Reading a binder against a BON domain, one mutation at a time

The target is a BON domain-containing protein from Streptomycetaceae, and the sequence shown may be only one domain of it. The surface the binder covers is mixed. A greasy stretch built around an exposed tryptophan runs beside arginines, and several acidic residues lie around it. A partner for this surface therefore has to offer both nonpolar contact and well-placed charge. All the structures and binding effects described here are calculated, and none has been tested at the bench.

Target sequence: MADETGRLAGIVSRSDLLKPFLRRDSAIRDEIAHDVLVGTMRLAPDAISVSVAEGVVNLTGHVDERADIPVIVRLCRWVDGVVALHESINYTYDNLALDVEQPR

Starting binder, a minibinder of 66 residues: MSEEEFRRLLYKTIAEEPFKPKRAVRIMRRIAERYARENPGDKRRAWRIFKEYLPIFIRIAEALAS

Predicted complex (target, then binder):
Amino acid sequence: MADETGRLAGIVSRSDLLKPFLRRDSAIRDEIAHDVLVGTMRLAPDAISVSVAEGVVNLTGHVDERADIPVIVRLCRWVDGVVALHESINYTYDNLALDVEQPR
Amino acid sequence: MSEEEFRRLLYKTIAEEPFKPKRAVRIMRRIAERYARENPGDKRRAWRIFKEYLPIFIRIAEALAS
Repeated sequence: MADETGRLAGIVSRSDLLKPFLRRDSAIRDEIAHDVLVGTMRLAPDAISVSVAEGVVNLTGHVDERADIPVIVRLCRWVDGVVALHESINYTYDNLALDVEQPR
Repeated sequence: MSEEEFRRLLYKTIAEEPFKPKRAVRIMRRIAERYARENPGDKRRAWRIFKEYLPIFIRIAEALAS
């Protein structure tokens, strides 16, 4: 993080701007895939495809329970290095959403 | 441990650790791993119960961060 010296942007090289992002996208992807999706959410390894580019996470795939989606999103956003997250996750069961609609 | 004690430990973690959410989830996962290890015929149920409590914790952690 050398943003405070951004006054001299020509001196702060592109490699300096990459230092906060030197947590490799592959390391972020592996943590999401292994610790979050498999380890915590107990999903099959191939249920969700994870891609990470410059800290931006894209999740695509399928879960059984719709209610898992907001949990996945929150856990992934807590991973160090994640700047933003986009998801396109489908589901089989929508049981929790019906329960949420009950309390009007 | 019994299922009742398992649920009580998950709830206790939610109540005691809302300000360190990654740590709390890690503790909850370890509790579920212990229960599943001690009750190998109930592994699927152990993780289903864990996943019942996880959204509750996330809701609380989000409310405290706001």

The binder meets the target with its second and third helices. On helix 2, Pro21 and Lys22 lie against the target's Trp78, and Lys22 also forms a salt bridge with Asp80. Further along, Arg29 pairs with the target's Asp35 and reaches Gly39 and Thr40. On helix 3, Trp47 covers Arg42, Phe50 sits on Thr40, and Lys51 bonds to Asp68 and to the backbone of Met41. Leu54, Pro55 and Ile58 rest on Val71, with Ile58 extending to Arg74, Leu75 and Trp78. Phe57 and Ala61 also meet Trp78, and Glu62 pairs with Arg74. This starting binder is the first incumbent, the design that each new one is compared with.

The first design carries K22E on helix 2. Lys22 lies along the target's Trp78 and forms a salt bridge with Asp80. The mutation is predicted to be very harmful, and the incumbent stays. Glu22 only grazes Trp78 and Val79, and the salt bridge is gone. The likely reason is charge: a negative side chain now sits where a positive one answered the acidic Asp80.

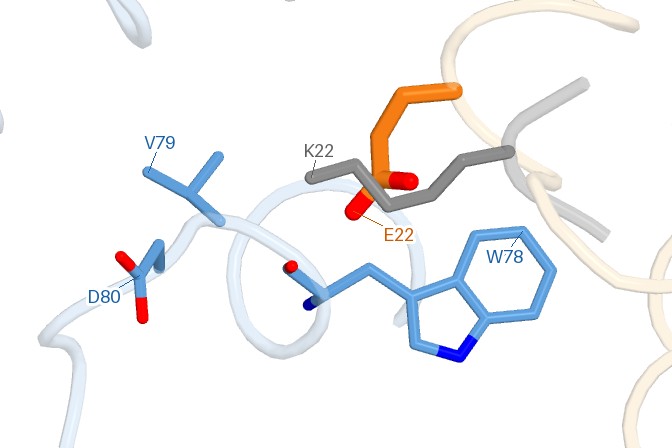
Close-up of K22E, with the old side chain in gray, the new one in orange and the target's Trp78, Val79 and Asp80 in blue. In every panel, a dashed line is a polar contact in that particular model; the text follows the consensus of the predictions, so the two can differ.

The next design combines R8K on helix 1 with K20N in the loop before helix 2. Neither Arg8 nor Lys20 has a lasting contact with the target. The pair is predicted to be harmless, with no real gain or loss, and it is not carried forward. Lys8 and Asn20 do not touch the target steadily either, which probably explains the flat result.

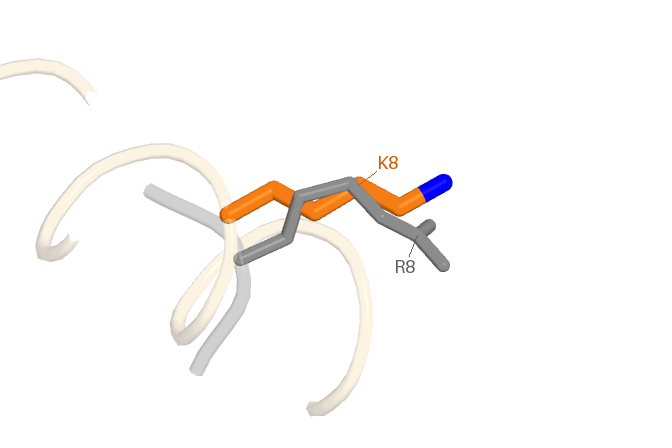
Close-up of R8K, where no target residue is close enough to be drawn.

W47D changes the start of the contact surface on helix 3, where Trp47 lies over the target's Arg42. The mutation is predicted to impair binding, and the incumbent is kept. Asp47 makes only slight contact with Arg42. The binder's Glu33 picks up a salt bridge with Arg42, while Arg29 loses its salt bridge with Asp35. It seems that a small acid, though opposite in charge to Arg42, does not replace the broad contact of the aromatic ring.

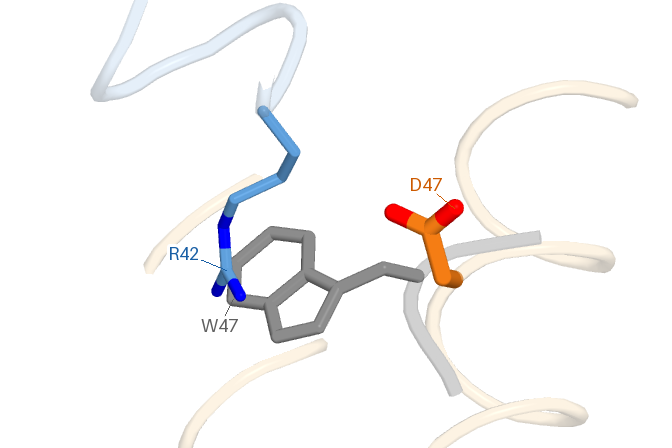
Close-up of W47D beside the target's Arg42.

Another design pairs K22I with K51R. Lys22 has the contacts already described, and Lys51, on helix 3, bonds to Asp68 and to the backbone of Met41. Together the mutations are computed to be unfavorable, so the incumbent stands. Ile22 still lies on Trp78 but has no charge for Asp80. Arg51 keeps the salt bridge with Asp68 and loses the bond to Met41, while the binder's Arg26 gains salt bridges with Glu31 and Asp35. Losing the positive charge at position 22 may contribute, as the result for K22E suggests, but the share of each mutation is unknown.

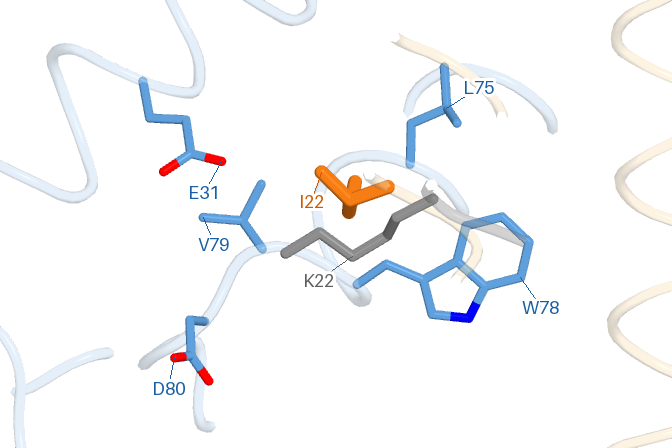
Close-up of K22I with the target's Glu31, Leu75, Trp78, Val79 and Asp80.

F50W acts in the middle of helix 3, where Phe50 sits on the target's Thr40. It is predicted to impair binding severely, and the incumbent remains. The model does not settle on a trustworthy placement for this design, so its new contacts cannot be read. One possible reason is size, since tryptophan is bulkier than phenylalanine.

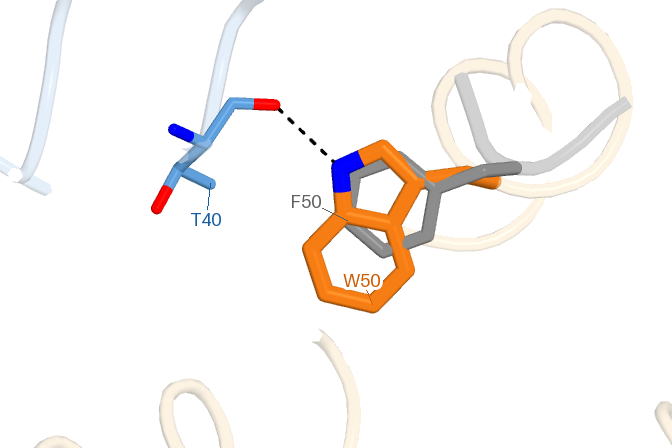
Close-up of F50W beside the target's Thr40.

E62Y lies near the end of helix 3. Glu62 rests against the target's Arg74 and forms a salt bridge with it. The mutation is predicted to be harmful, and it is dropped. Tyr62 still lies against Arg74, but the salt bridge is lost. Contact alone apparently does not make up for the missing negative charge.

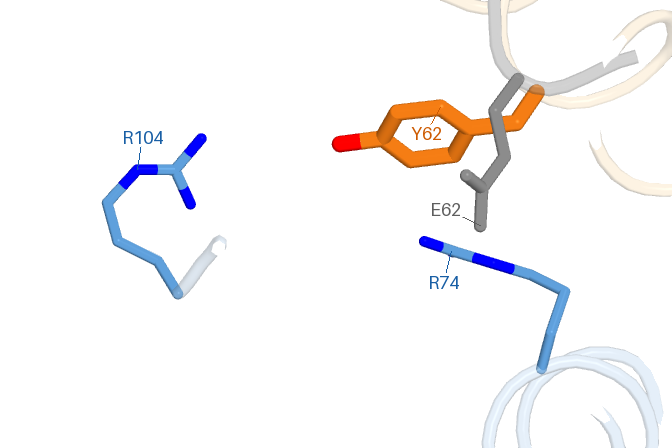
Close-up of E62Y with the target's Arg74 and Arg104.

Next come F50H and I58V together, both on helix 3. Phe50 sits on Thr40, and Ile58 touches Val71, Arg74, Leu75 and Trp78. The pair is predicted to improve binding, and this design becomes the new incumbent. His50 still meets Thr40, while the shorter Val58 keeps its contact with Arg74 and Trp78. Lys51 gains a salt bridge with Glu65 and gives up its bond to the backbone of Met41. A smaller, more polar ring may suit the polar Thr40, but the two mutations are not separated, so neither can claim the gain.

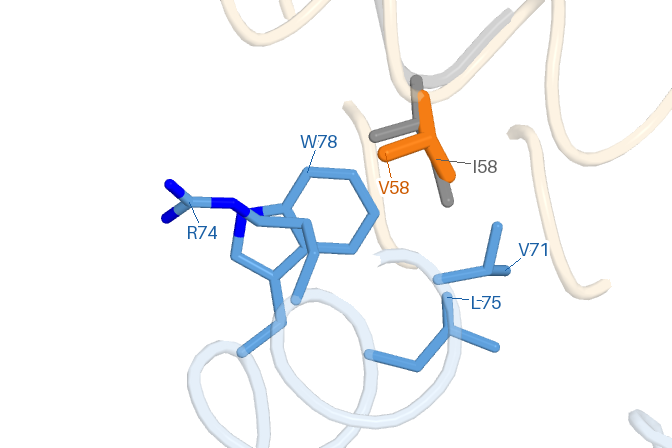
Close-up of I58V with the target's Val71, Arg74, Leu75 and Trp78.

From this incumbent, the following design carries H50K and F57E. His50 lies on Thr40, and Phe57 now makes only light contact with Trp78. The combination is computed to be strongly unfavorable, and the incumbent is unchanged. No reliable placement emerges, so the fate of each contact is unclear. Glutamate is a poor stand-in for an aromatic side chain beside Trp78, which may be part of the cause, but the mutations cannot be told apart.

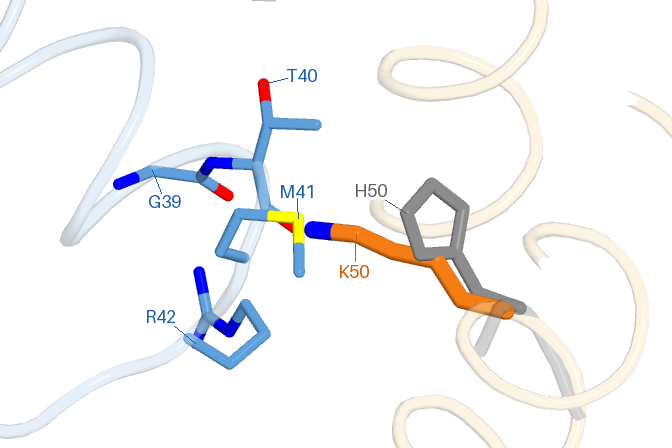
Close-up of H50K, laid onto the earlier design's pose, with the target's Gly39, Thr40, Met41 and Arg42.

P21V and E62Q are made together. Pro21, at the start of helix 2, rests on Trp78, and Glu62 holds Arg74 through contact and a salt bridge. The pair is predicted to be very harmful and goes no further. Again the modelled placement is too uncertain to read. Glutamine is close to glutamate in size but has no charge, so losing the salt bridge is a plausible contributor; what P21V adds is unknown.

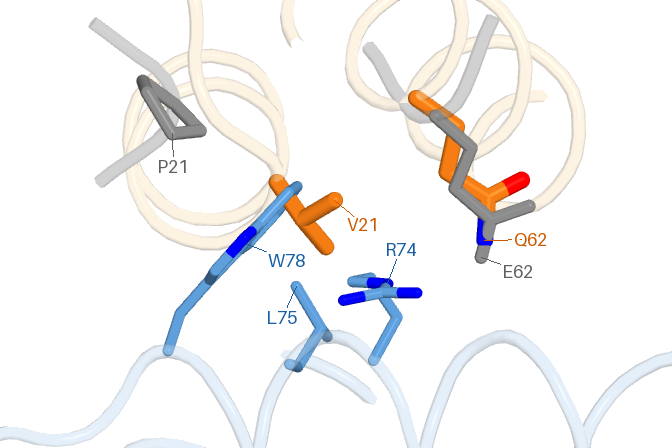
Close-up of E62Q and P21V, laid onto the earlier design's pose, with the target's Arg74, Leu75 and Trp78.

V25I lengthens a side chain on helix 2, where Val25 lies on the target's Leu75. It is predicted to impair binding, leaving the incumbent in place. Ile25 in fact touches more of the target, reaching Thr40 and Trp78 as well as Leu75, so the contacts do not explain the loss. Crowding by the larger side chain is a possibility, no more.

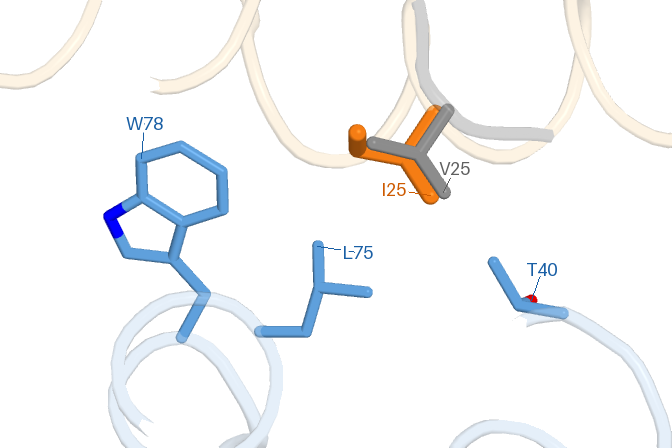
Close-up of V25I with the target's Thr40, Leu75 and Trp78.

L54F puts an aromatic ring on helix 3 in place of Leu54, which lies on the target's Val71. The mutation is predicted to be very harmful, and Leu54 is retained. Phe54 reaches Thr40 and Leu75 in addition to Val71, yet the binder's Lys22 loses its contact with Trp78. The bulkier ring may gain its own contacts at the expense of others.

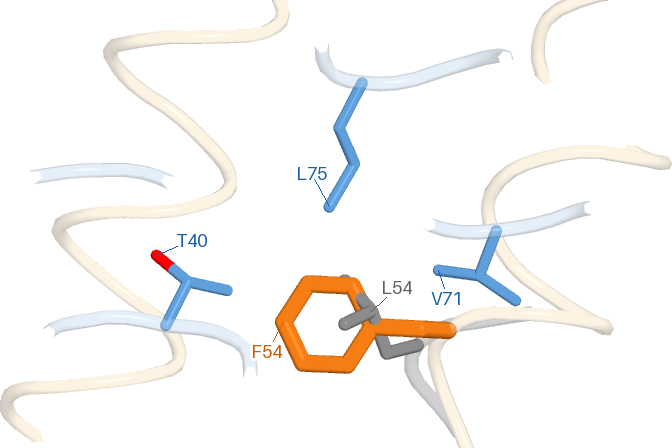
Close-up of L54F, with the old binder laid onto the new pose, and the target's Thr40, Val71 and Leu75.

K43S and A61I sit toward opposite ends of helix 3. Lys43 is near the target's Arg42, which has the same charge, and Ala61 rests on Trp78. Together they are computed to be highly unfavorable, and the incumbent holds. Ser43 has no lasting contact, Ile61 still lies on Trp78, and Lys51 loses its salt bridge with Glu65. Isoleucine may be too large for the place of alanine, though the effects of the two mutations are not separated.

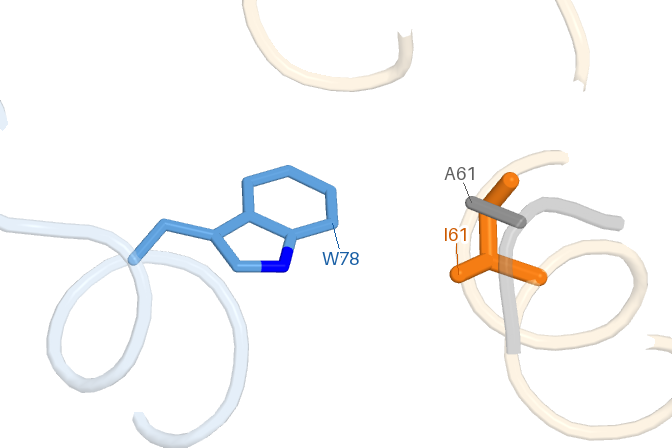
Close-up of A61I beside the target's Trp78.

P55A trims a side chain on helix 3, where Pro55 sits on Val71. It is predicted to be helpful, and the design carrying it becomes the incumbent. Ala55 itself only skims Val71, but its neighbors gain: Lys51 now lies against Asp68, and Leu54 extends to Leu75. The smaller side chain may let these neighbors settle closer to the target.

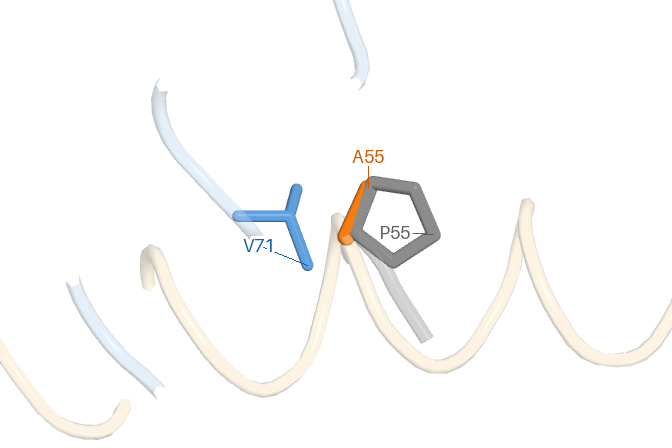
Close-up of P55A beside the target's Val71.

I56R replaces a nonpolar residue on helix 3 with a charged one. Ile56 has no steady contact with the target. The mutation is predicted to be harmless, neither better nor worse to any clear degree, and the incumbent is kept. Arg56 also finds no lasting partner, which fits a position outside the interface.

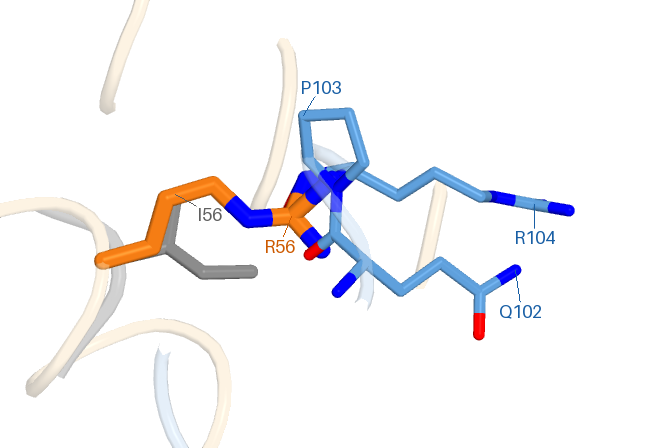
Close-up of I56R with the target's Gln102, Pro103 and Arg104.

R29N and L54Y are combined across the two contacting helices. Arg29 forms a salt bridge with Asp35, bonds to the backbone of Asp35 and Gly39, and lies against Gly39; Leu54 covers Val71 and Leu75. The pair is predicted to impair binding severely and is set aside. The model offers no dependable placement. Asparagine is uncharged and cannot keep the salt bridge, and tyrosine is bulkier than leucine, so either change could contribute.

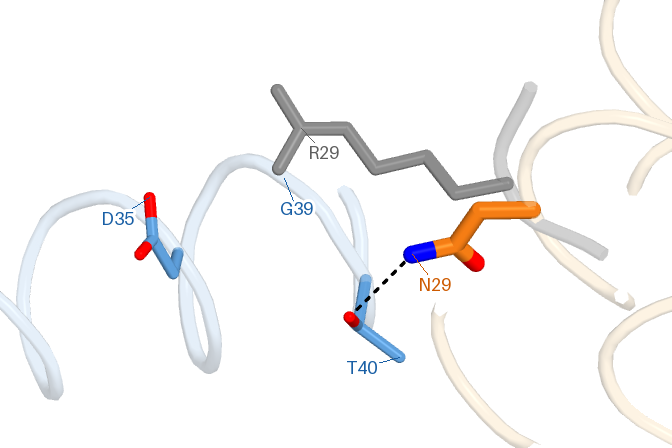
Close-up of R29N with the target's Asp35, Gly39 and Thr40.

I31L and Y35F both lie on helix 2, and neither Ile31 nor Tyr35 has a steady target contact. The pair is computed to be neutral, and it is not carried forward. Leu31 and Phe35 stay clear of the target too. Lys22 gains a bond to the backbone of Trp78, but this brings no clear predicted benefit.

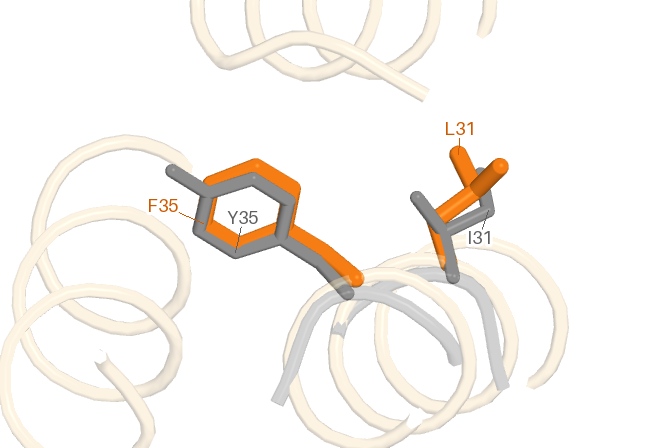
Close-up of I31L and Y35F, where no target residue is close enough to be drawn.

The best design overall is therefore the starting binder with F50H, I58V and P55A. It is predicted to bind far better than the starting binder, and its modelled interface is confident.

Final binder: MSEEEFRRLLYKTIAEEPFKPKRAVRIMRRIAERYARENPGDKRRAWRIHKEYLAIFVRIAEALAS

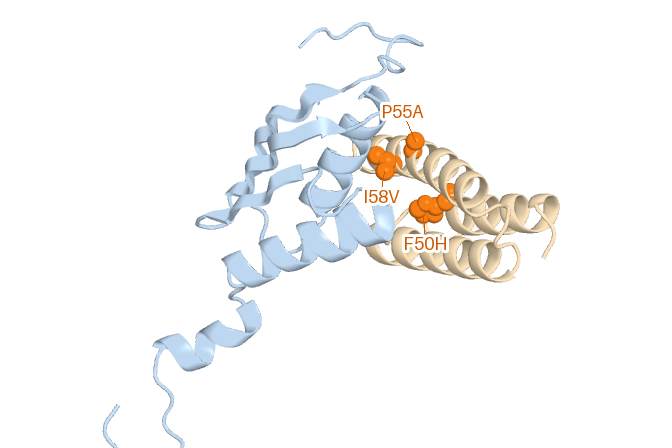
The whole final complex, with the target in pale blue, the binder in pale orange and the side chains that differ from the start as orange spheres.

What this target wants, as far as the predictions favor anything, is charge at the edges and compact nonpolar side chains between. Lysine at position 22 answers Asp80, and glutamate at position 62 answers Arg74; losing either charge is unfavorable in every design that does so, though some of those designs carry a second mutation. Arginine at 29 for Asp35 and lysine at 51 for Asp68 and Glu65 look well matched, but they are changed only in company, so their own weight is less certain.

Around Trp78, Leu75 and Val71, the predictions favor leucine at 54, valine at 25 and alanine at 55. Valine at 58 and histidine at 50 are favored as a pair. Alanine at 61, proline at 21 and phenylalanine at 57 belong to the same contact surface, with their separate value untested. Tryptophan at 47 suits Arg42 better than aspartate does.

The things to avoid are a negative charge facing Asp80, a neutral residue facing Arg74, and added bulk at 25, 50 or 54, even when it brings more contact. Positions 8, 20, 31, 35 and 56 lie away from the target, and the changes made there matter little to predicted binding.